Fitting a nanobody to excinuclease ABC subunit A

A histidine, able both to stack and to hydrogen-bond, sits on a helix of the target, excinuclease ABC subunit A from Gammaproteobacteria. That helix and the nearby loops and strand form the site for a nanobody binder. Every structure and binding effect here is predicted, and none is measured.

Target sequence: MYDAHAAIERGLSEGILDGSVSFYFGDSEHPEVLEKMGPVQSNKKTNAFNKTDAEACEWAFLGAMKALQARAKQAGANAVINIKSNYRNKEVSDNNRFECGAGTLMAGTAIKGTLAKIR

Starting binder: EVQLVESGGGQVETGGSLRLSCQASGSLSSLRLMAWFRQRPGKEREFVATIRMRDDETTYGSSVKGRFTISRDNAKSTVYLQMNSLKPEDTAVYYCYAYGNGPNSWGQGTQVTVSS

Predicted starting complex, target first:
């Protein structure tokens, strides 16, 4: 399991994430939901060459989160709530961490959640 | 959740300078990152600058690099954006942003208007 908040921090610092969509993991508290806009999921792999497992997994996760951000914006949502890992179709809910598989050549993660408009 | 209040906006001539302030309701050391974003008229909110709380590492958007500087004062729980060599295209509402170990926080924004 890897630190989701450290990865999001990096994504914001590098402009991969733009802050327009808020991400709430597991059962973390979030503002009042005004409208739930359906499930969303992203599966992402990245090249692990010359990267530590943590670096490769961070990049795969950021790719997935960027995709969730884009889908939220397209739907008019400002948040993705109840985010959990779905790596290899095994749901793992954690408020602070994500699951990722890292091999010699590739790292992969699967992230799912609910698109929402929050107050 | 931390509360954020921006100040320091206003009207300035092209080539001028402004310093924006963002005061947080708690210690900055409890946060992972603070940032400035802006929303230009008719545009989506865009990244301007970040500062990482643990080591003061900073990043900047390409359109502001070399002209804007993000900094902080822990004793005042405040983050600053020094904006130099301002251009009309810098006209926007500037938002302070904080990211911790959970929910993110936004300020209400402060208007910056750069006249030609």
């Amino acid at each position: 399991m890897y630190d989701a908040h450290a990865a999001i921090e990096r994504g914001l610092s590098e402009g991969i994430l733009d802050g327009s969509v808020s991400f709430y993991f597991g059962d973390s508290e979030h503002p009042e939901v005004l409208e739930k806009m359906g499930p969303v999921q992203s599966n992402k792999k990245t090249n692990a060459f010359n990267k530590t497992d943590a670096e490769a997994c961070e990049w795969a996760f950021l790719g997935a989160m960027k995709a969730l951000q884009a889908r939220a914006k397209q739907a008019g949502a400002n948040a993705v709530i109840n985010i959990k890992s779905n790596y290899r179709n095994k749901e793992v809910s954690d408020n602070n961490r994500f699951e990722c598989g890292a091999g010699t050549l590739m790292a992969g993660t699967a992230i799912k959640g609910t698109l929402a408009k929050i107050r | 959740e931390v509360q954020l209040v921006e100040s320091g906006g206003g009207q300035v001539e092209t080539g001028g300078s402004l310093r924006l302030s963002c005061q947080a309701s708690g210690s900055l050391s409890s946060l992972r990152l603070m940032a400035w974003f802006r929303q230009r008229p008719g545009k989506e909110r865009e990244f301007v600058a970040t500062i990482r709380m643990r080591d003061d590492e900073t990043t900047y958007g390409s359109s502001v690099k070399g002209r804007f500087t993000i900094s902080r004062d822990n004793a005042k729980s405040t983050v600053y954006l020094q904006m130099n060599s301002l251009k009309p295209e810098d006209t926007a509402v500037y938002y302070c942003y904080a990211y911790g170990n959970g929910p993110n926080s936004w300020g209400q924004g402060t208007q910056v208007t750069v006249s030609s």

Numbering is sequential along each chain. Each trial alters the parent sequence, meaning the best design so far.

Q: Does L33I/Y99F help or hurt?

A: It hurts predicted binding badly. In the parent sequence, Leu33 of CDR1 rests against target Glu9, while Tyr99 of CDR3 hydrogen-bonds to target His5 and touches Ile8 and Leu12. Phenylalanine lacks tyrosine's hydroxyl, which may matter, but the variant cannot be placed reliably and neither replacement is isolated.

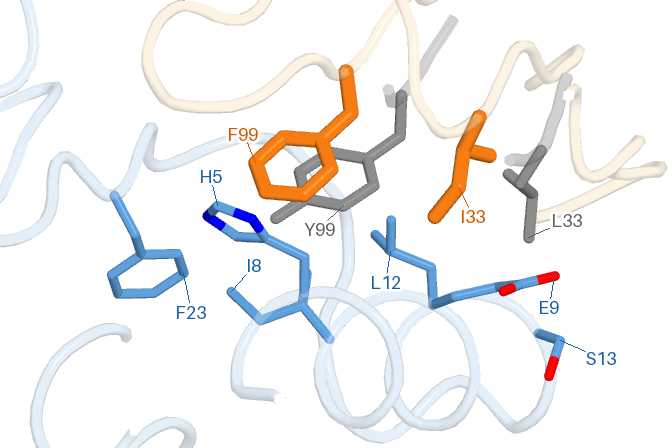
L33I/Y99F, with old side chains gray, new ones orange, and target residues including His5, Glu9 and Leu12 blue. In every panel, a dashed line is a polar contact in that particular model; the text goes by what most predictions agree on, which may be fewer bonds.

Q: If G100H/N104L were made in CDR3, would binding suffer?

A: Yes, modelled binding suffers. Leu104 still meets target Ser22 but cannot reproduce asparagine's hydrogen bond to it. His100 finds no lasting partner where glycine grazed target His5, and binder Asn101 loses its backbone hydrogen bond to that histidine.

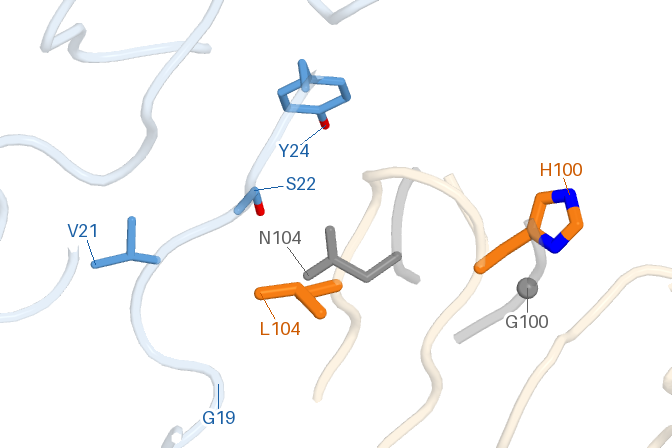
G100H/N104L near target Gly19, Ser22 and Tyr24.

Q: Does R32K push affinity up or down?

A: Down, by prediction. Arg32 in CDR1 forms a salt bridge with target Asp3 and lies against His5 and Ala6. Lysine keeps the charge yet yields no dependable pose, suggesting that positive charge alone is not enough here.

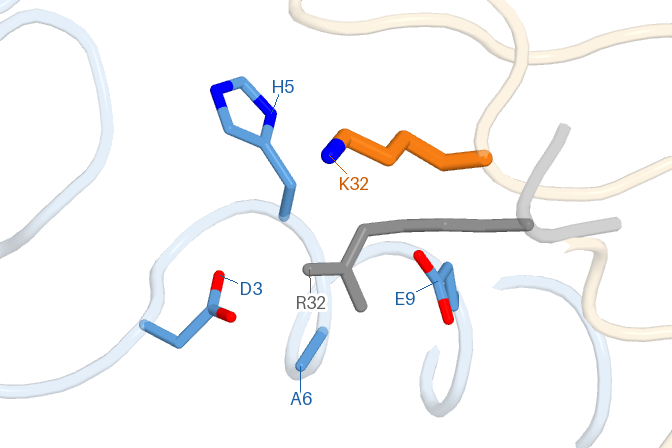
R32K near target Asp3, His5, Ala6 and Glu9.

Q: Does Y97E sacrifice binding strength?

A: Yes, much predicted strength is lost. Tyr97 in CDR3 covers target Leu12 and Gly19, and the variant has no reliable placement. A carboxylate probably pays heavily for leaving water to face this nonpolar patch.

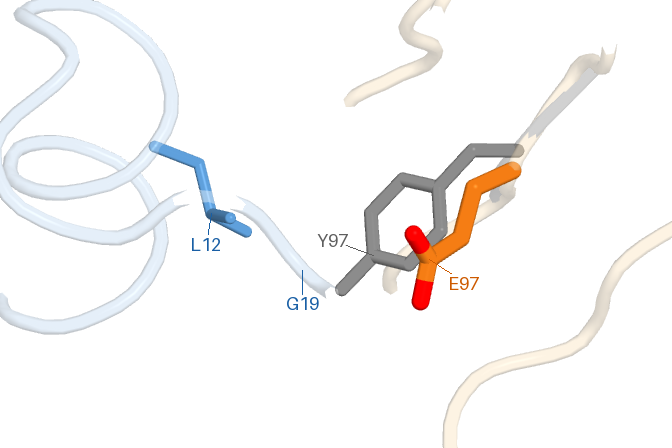
Y97E laid onto the parent's pose, beside target Leu12 and Gly19.

Q: Does T59D/Y99L/G102S help or hurt?

A: It hurts computed binding greatly. Thr59 in CDR2 hydrogen-bonds to the backbone of target Ser13, while binder Tyr99 bonds to target His5 and binder Gly102 brushes it. With the new pose uncertain, the blame cannot be divided.

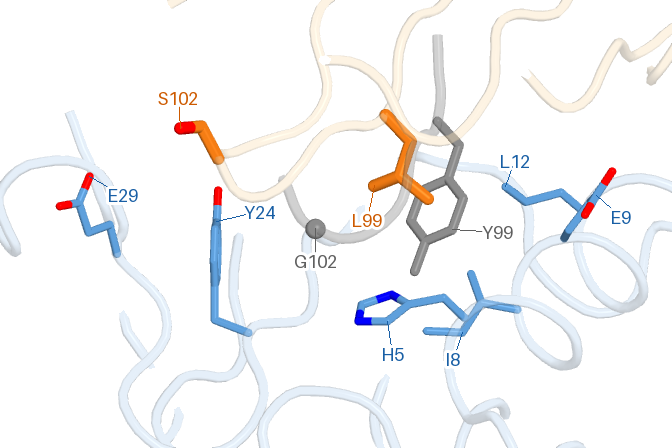
Y99L/G102S near target His5, Ile8, Leu12 and Tyr24.

Q: If R32T/Y97L were made, would binding suffer?

A: No, it is expected to hold about steady. Thr32 trades the salt bridge with target Asp3 for a hydrogen bond to Glu9, and Leu97 keeps a nonpolar contact with target Leu12. Binder Leu33, Phe47 and Tyr99 gain packing along the helix, perhaps offsetting lost polar links to target His5, Ser22 and Lys73. The parent sequence stays unchanged.

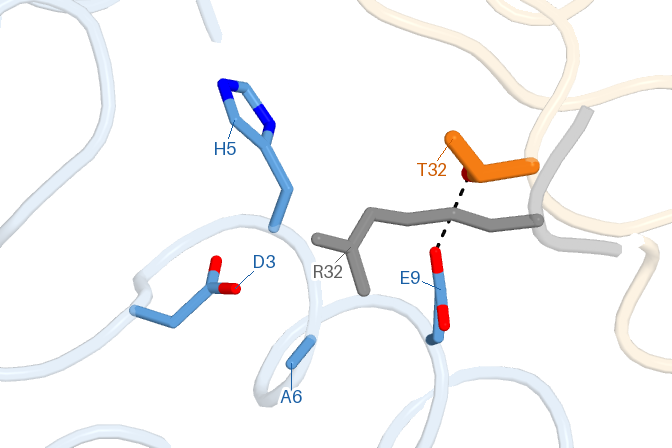
R32T near target Asp3, His5 and Glu9.

Q: In your opinion, does L33Y/T50S push affinity up or down?

A: Up, by a large predicted margin. Where leucine met only target Glu9, Tyr33 also reaches Leu12 and hydrogen-bonds to the side chain and backbone of Ser13. In CDR2, Ser50 hydrogen-bonds to that same serine, which threonine merely touched.

Binder Phe37 moves from target Asp18 to Leu12, binder Tyr99 from target Leu12 to Glu9, and binder Phe47 meets target Ser13, although binder Thr59 loses its bond there. Giving the serine hydroxyl partners plausibly drives the gain. Both replacements enter the parent sequence.

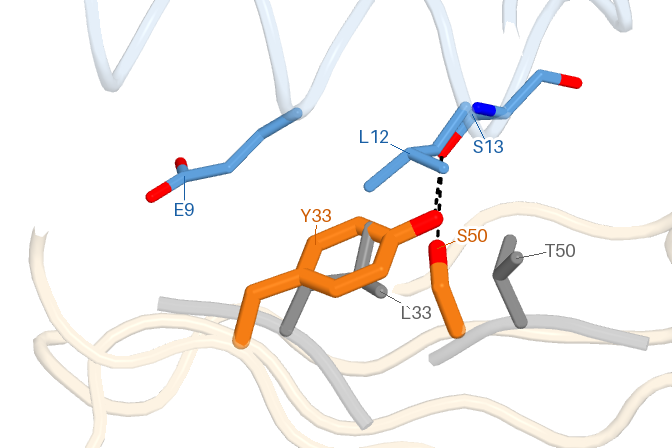
L33Y/T50S near target Glu9, Leu12 and Ser13.

Q: Does R32K sacrifice binding strength in this new parent sequence?

A: Yes, modelled strength falls sharply. Arg32 now bridges both target Asp3 and Glu9, whereas lysine only leans on His5. The binder shifts, and its Tyr33 loses target Leu12 and Ser13, though its Ser50 gains a bond to Glu9. Arginine's broad guanidinium group probably spans the acids as lysine's amine cannot.

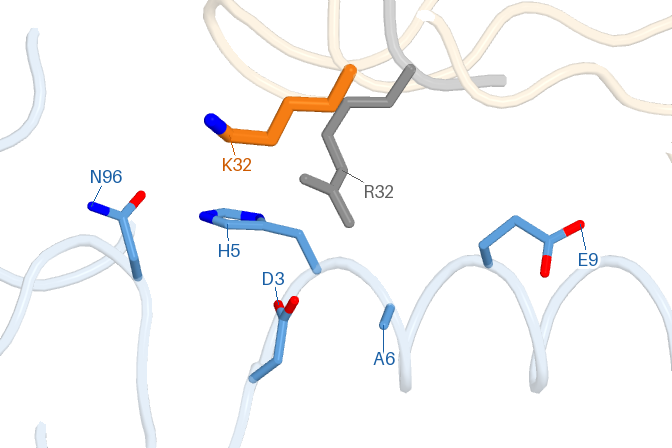
R32K beside target Asp3, His5 and Glu9.

Q: Does Y33L/S50T/P103D help or hurt?

A: It hurts predicted binding. Leu33 and Thr50 touch target Ser13 without hydrogen-bonding to it, and the returning bond from binder Thr59 apparently does not compensate. In CDR3, Asp103 only skims target Tyr24, whose ring proline rested against, so it may share the blame.

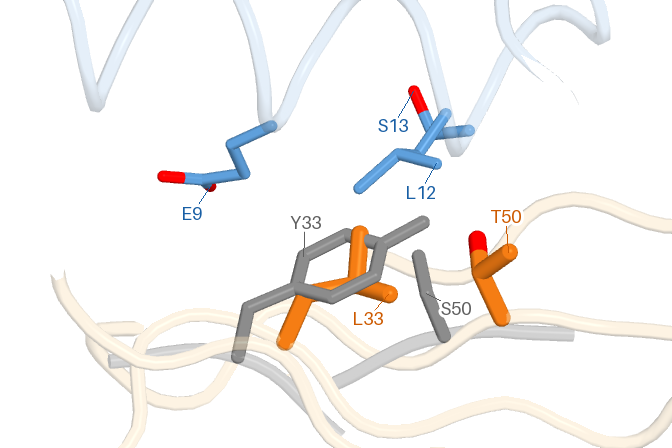
Y33L/S50T near target Glu9, Leu12 and Ser13.

Q: If R32S/Y33W were made, would binding suffer?

A: Yes, severely in the prediction, and no trustworthy pose emerges. Serine cannot form arginine's salt bridges with target Asp3 and Glu9. Tryptophan is bulkier than tyrosine and has no hydroxyl to offer target Ser13. Either change could be responsible.

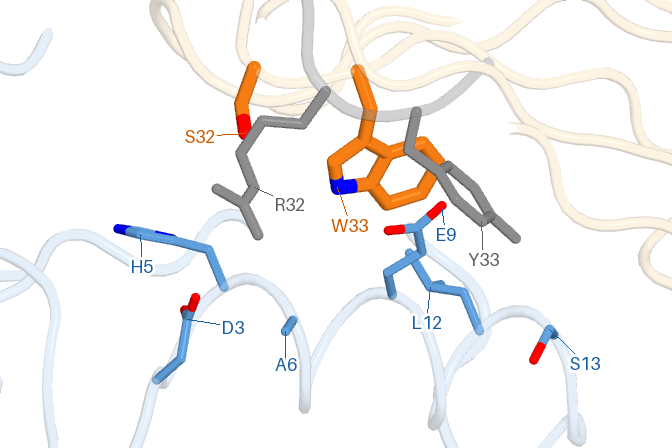
R32S/Y33W near target Asp3, Glu9, Leu12 and Ser13.

Q: Would you say Y99A/G102A/P103S pushes affinity up or down?

A: Far down, as computed. Alanine removes the Tyr99 ring that lies across target His5, Ile8 and Glu9, and serine replaces the proline against target Tyr24. Losing Gly102 may also restrict the shape of CDR3, but the variant's contacts are too uncertain to tell.

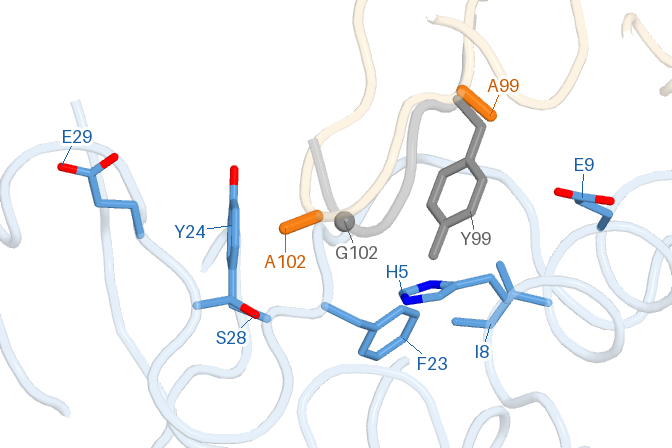
Y99A/G102A laid onto the parent's pose, near target His5, Ile8, Glu9 and Tyr24.

Q: Does S50T/N101Y sacrifice binding strength?

A: Yes, a great deal of predicted strength. The pose moves, with Thr50 bonding to target Glu9 in place of Ser13, and Tyr101 leaving target His5 to graze Glu29. Binder Arg32 loses target Glu9, and binder Tyr33 loses target Leu12. Added bulk at either position may force the move.

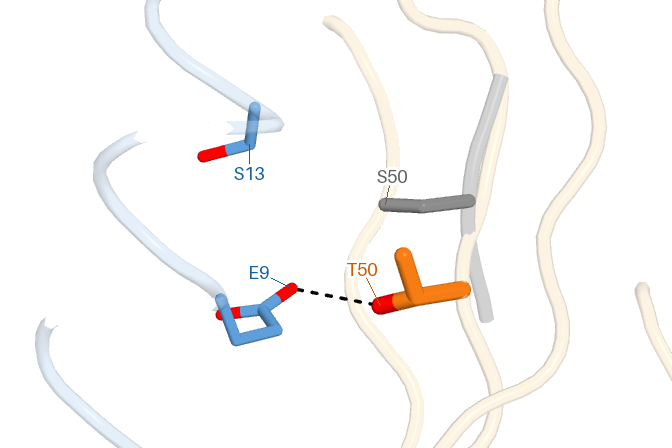
S50T near target Glu9 and Ser13.

Q: Does N101A help or hurt?

A: It helps modelled binding. This CDR3 position sits against target His5 as either asparagine or alanine, so the contacts do not explain the gain. A methyl group may simply be cheaper to bury than an amide. Ala101 joins the parent sequence.

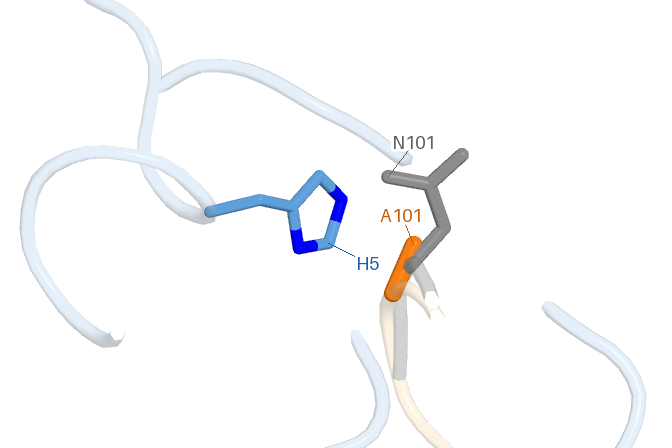
N101A beside target His5.

Q: If M53I/N104H were made, would binding suffer?

A: No, predicted binding stays about level. Position 53 in CDR2 has no persistent target contact before or after. His104 keeps the hydrogen bond to target Ser22 and adds contact with Val21, but gives up asparagine's bond to the Gly19 backbone, possibly an even trade. Neither replacement is kept.

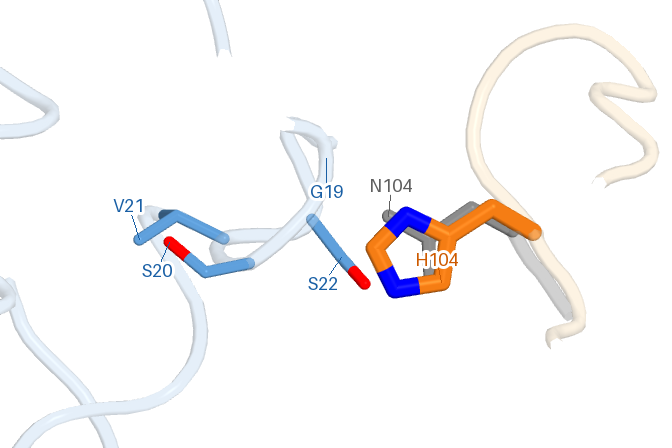
N104H near target Gly19, Val21 and Ser22.

Q: Do you expect R32Y/Y33L to push affinity up or down?

A: Down, steeply, in the prediction. Tyr32 touches target His5 but has no charge to pair with Asp3 and Glu9, and Leu33 retains only target Glu9. Binder Ser50 and Ala101 lose their holds on target Ser13 and His5, while binder Pro103 picks up target Pro31.

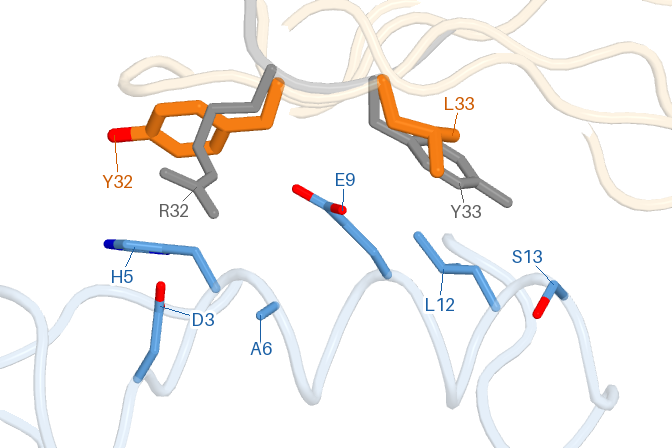
R32Y/Y33L near target Asp3, His5, Glu9 and Ser13.

Q: Does L31F/G100S/N104H sacrifice binding strength?

A: No, computed strength improves. His104 lies along target Gly19, Val21 and Ser22 without asparagine's hydrogen bonds, and the binder's framework Arg45 gains a bond to the backbone of target Asp18. Positions 31 in CDR1 and 100 in CDR3 make no lasting target contact before or after, though they might shape their loops. No single replacement can be credited, and all three enter the parent sequence.

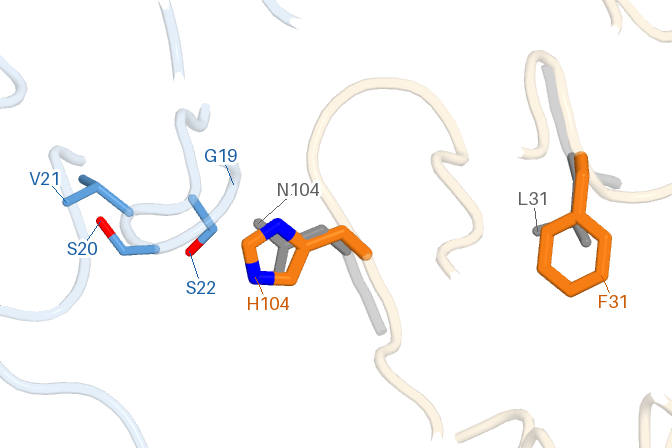
L31F/N104H, with target Gly19, Val21 and Ser22.

Q: Does Y33T/Y99L help or hurt?

A: It hurts predicted binding heavily, leaving no convincing pose. Both binder tyrosines lie against target Glu9, with Tyr33 bonding to target Ser13 and Tyr99 to target His5. Threonine is probably too short to do the same, and leucine has no polar group.

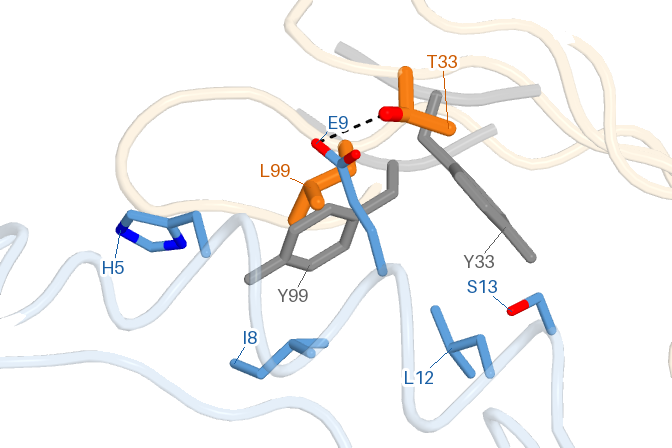
Y33T/Y99L near target His5, Glu9 and Ser13.

Q: If Y33M/Y97A/P103W were made, would binding suffer?

A: Yes, modelled binding suffers greatly. Met33 keeps target Glu9 and Leu12 but drops the Ser13 bond, Ala97 no longer reaches target Leu12 or Gly19, and Trp103 swaps packing against target Tyr24 for a backbone hydrogen bond. In the shifted pose, binder Arg45, Phe47 and Ser50 lose contacts. Binder Arg52 gains a salt bridge with target Glu9, but binder Glu1 nears the like-charged target Glu29.

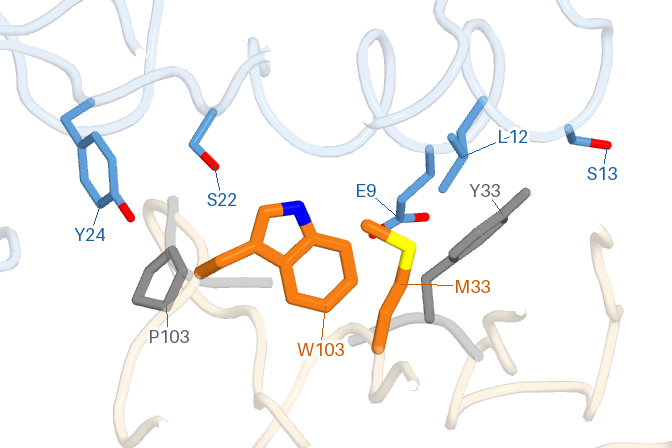
Y33M/P103W near target Glu9, Leu12, Ser13 and Tyr24.

The best design overall carries L31F/L33Y/T50S/G100S/N101A/N104H. It has a confidently modelled interface and is predicted to bind far better than the start.

Final binder: EVQLVESGGGQVETGGSLRLSCQASGSLSSFRYMAWFRQRPGKEREFVASIRMRDDETTYGSSVKGRFTISRDNAKSTVYLQMNSLKPEDTAVYYCYAYSAGPHSWGQGTQVTVSS

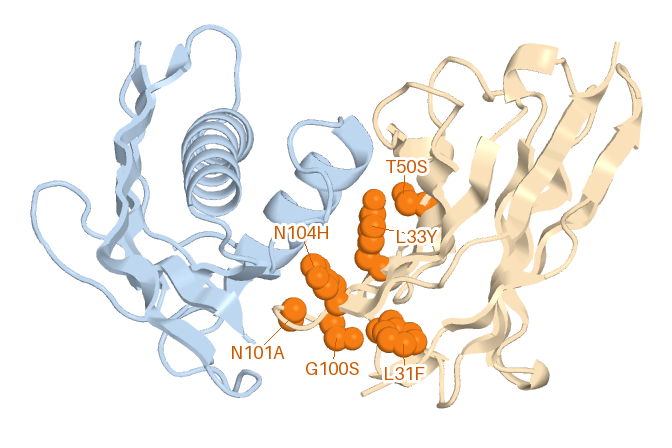
The final complex, with the target pale blue, the binder pale orange, and side chains that differ from the start as orange spheres.

The predictions favor a binder that covers the target helix with rings and answers its polar groups. Arginine suits position 32, spanning target Asp3 and Glu9. Tyrosine at 33 and serine at 50 together supply hydrogen bonds to target Ser13, while tyrosine at 99 and a small alanine at 101 meet target His5. Position 97 appears to need a sizeable uncharged side chain over target Leu12. At the edge, proline at 103 fits target Tyr24, and histidine at 104 fits along target Gly19, Val21 and Ser22.

The predictions disfavor lysine at 32 and glutamate at 97. On the evidence of combined replacements, they also argue against giving up the tyrosine at 33 or 99, replacing Pro103, or adding bulk at 50 and 101.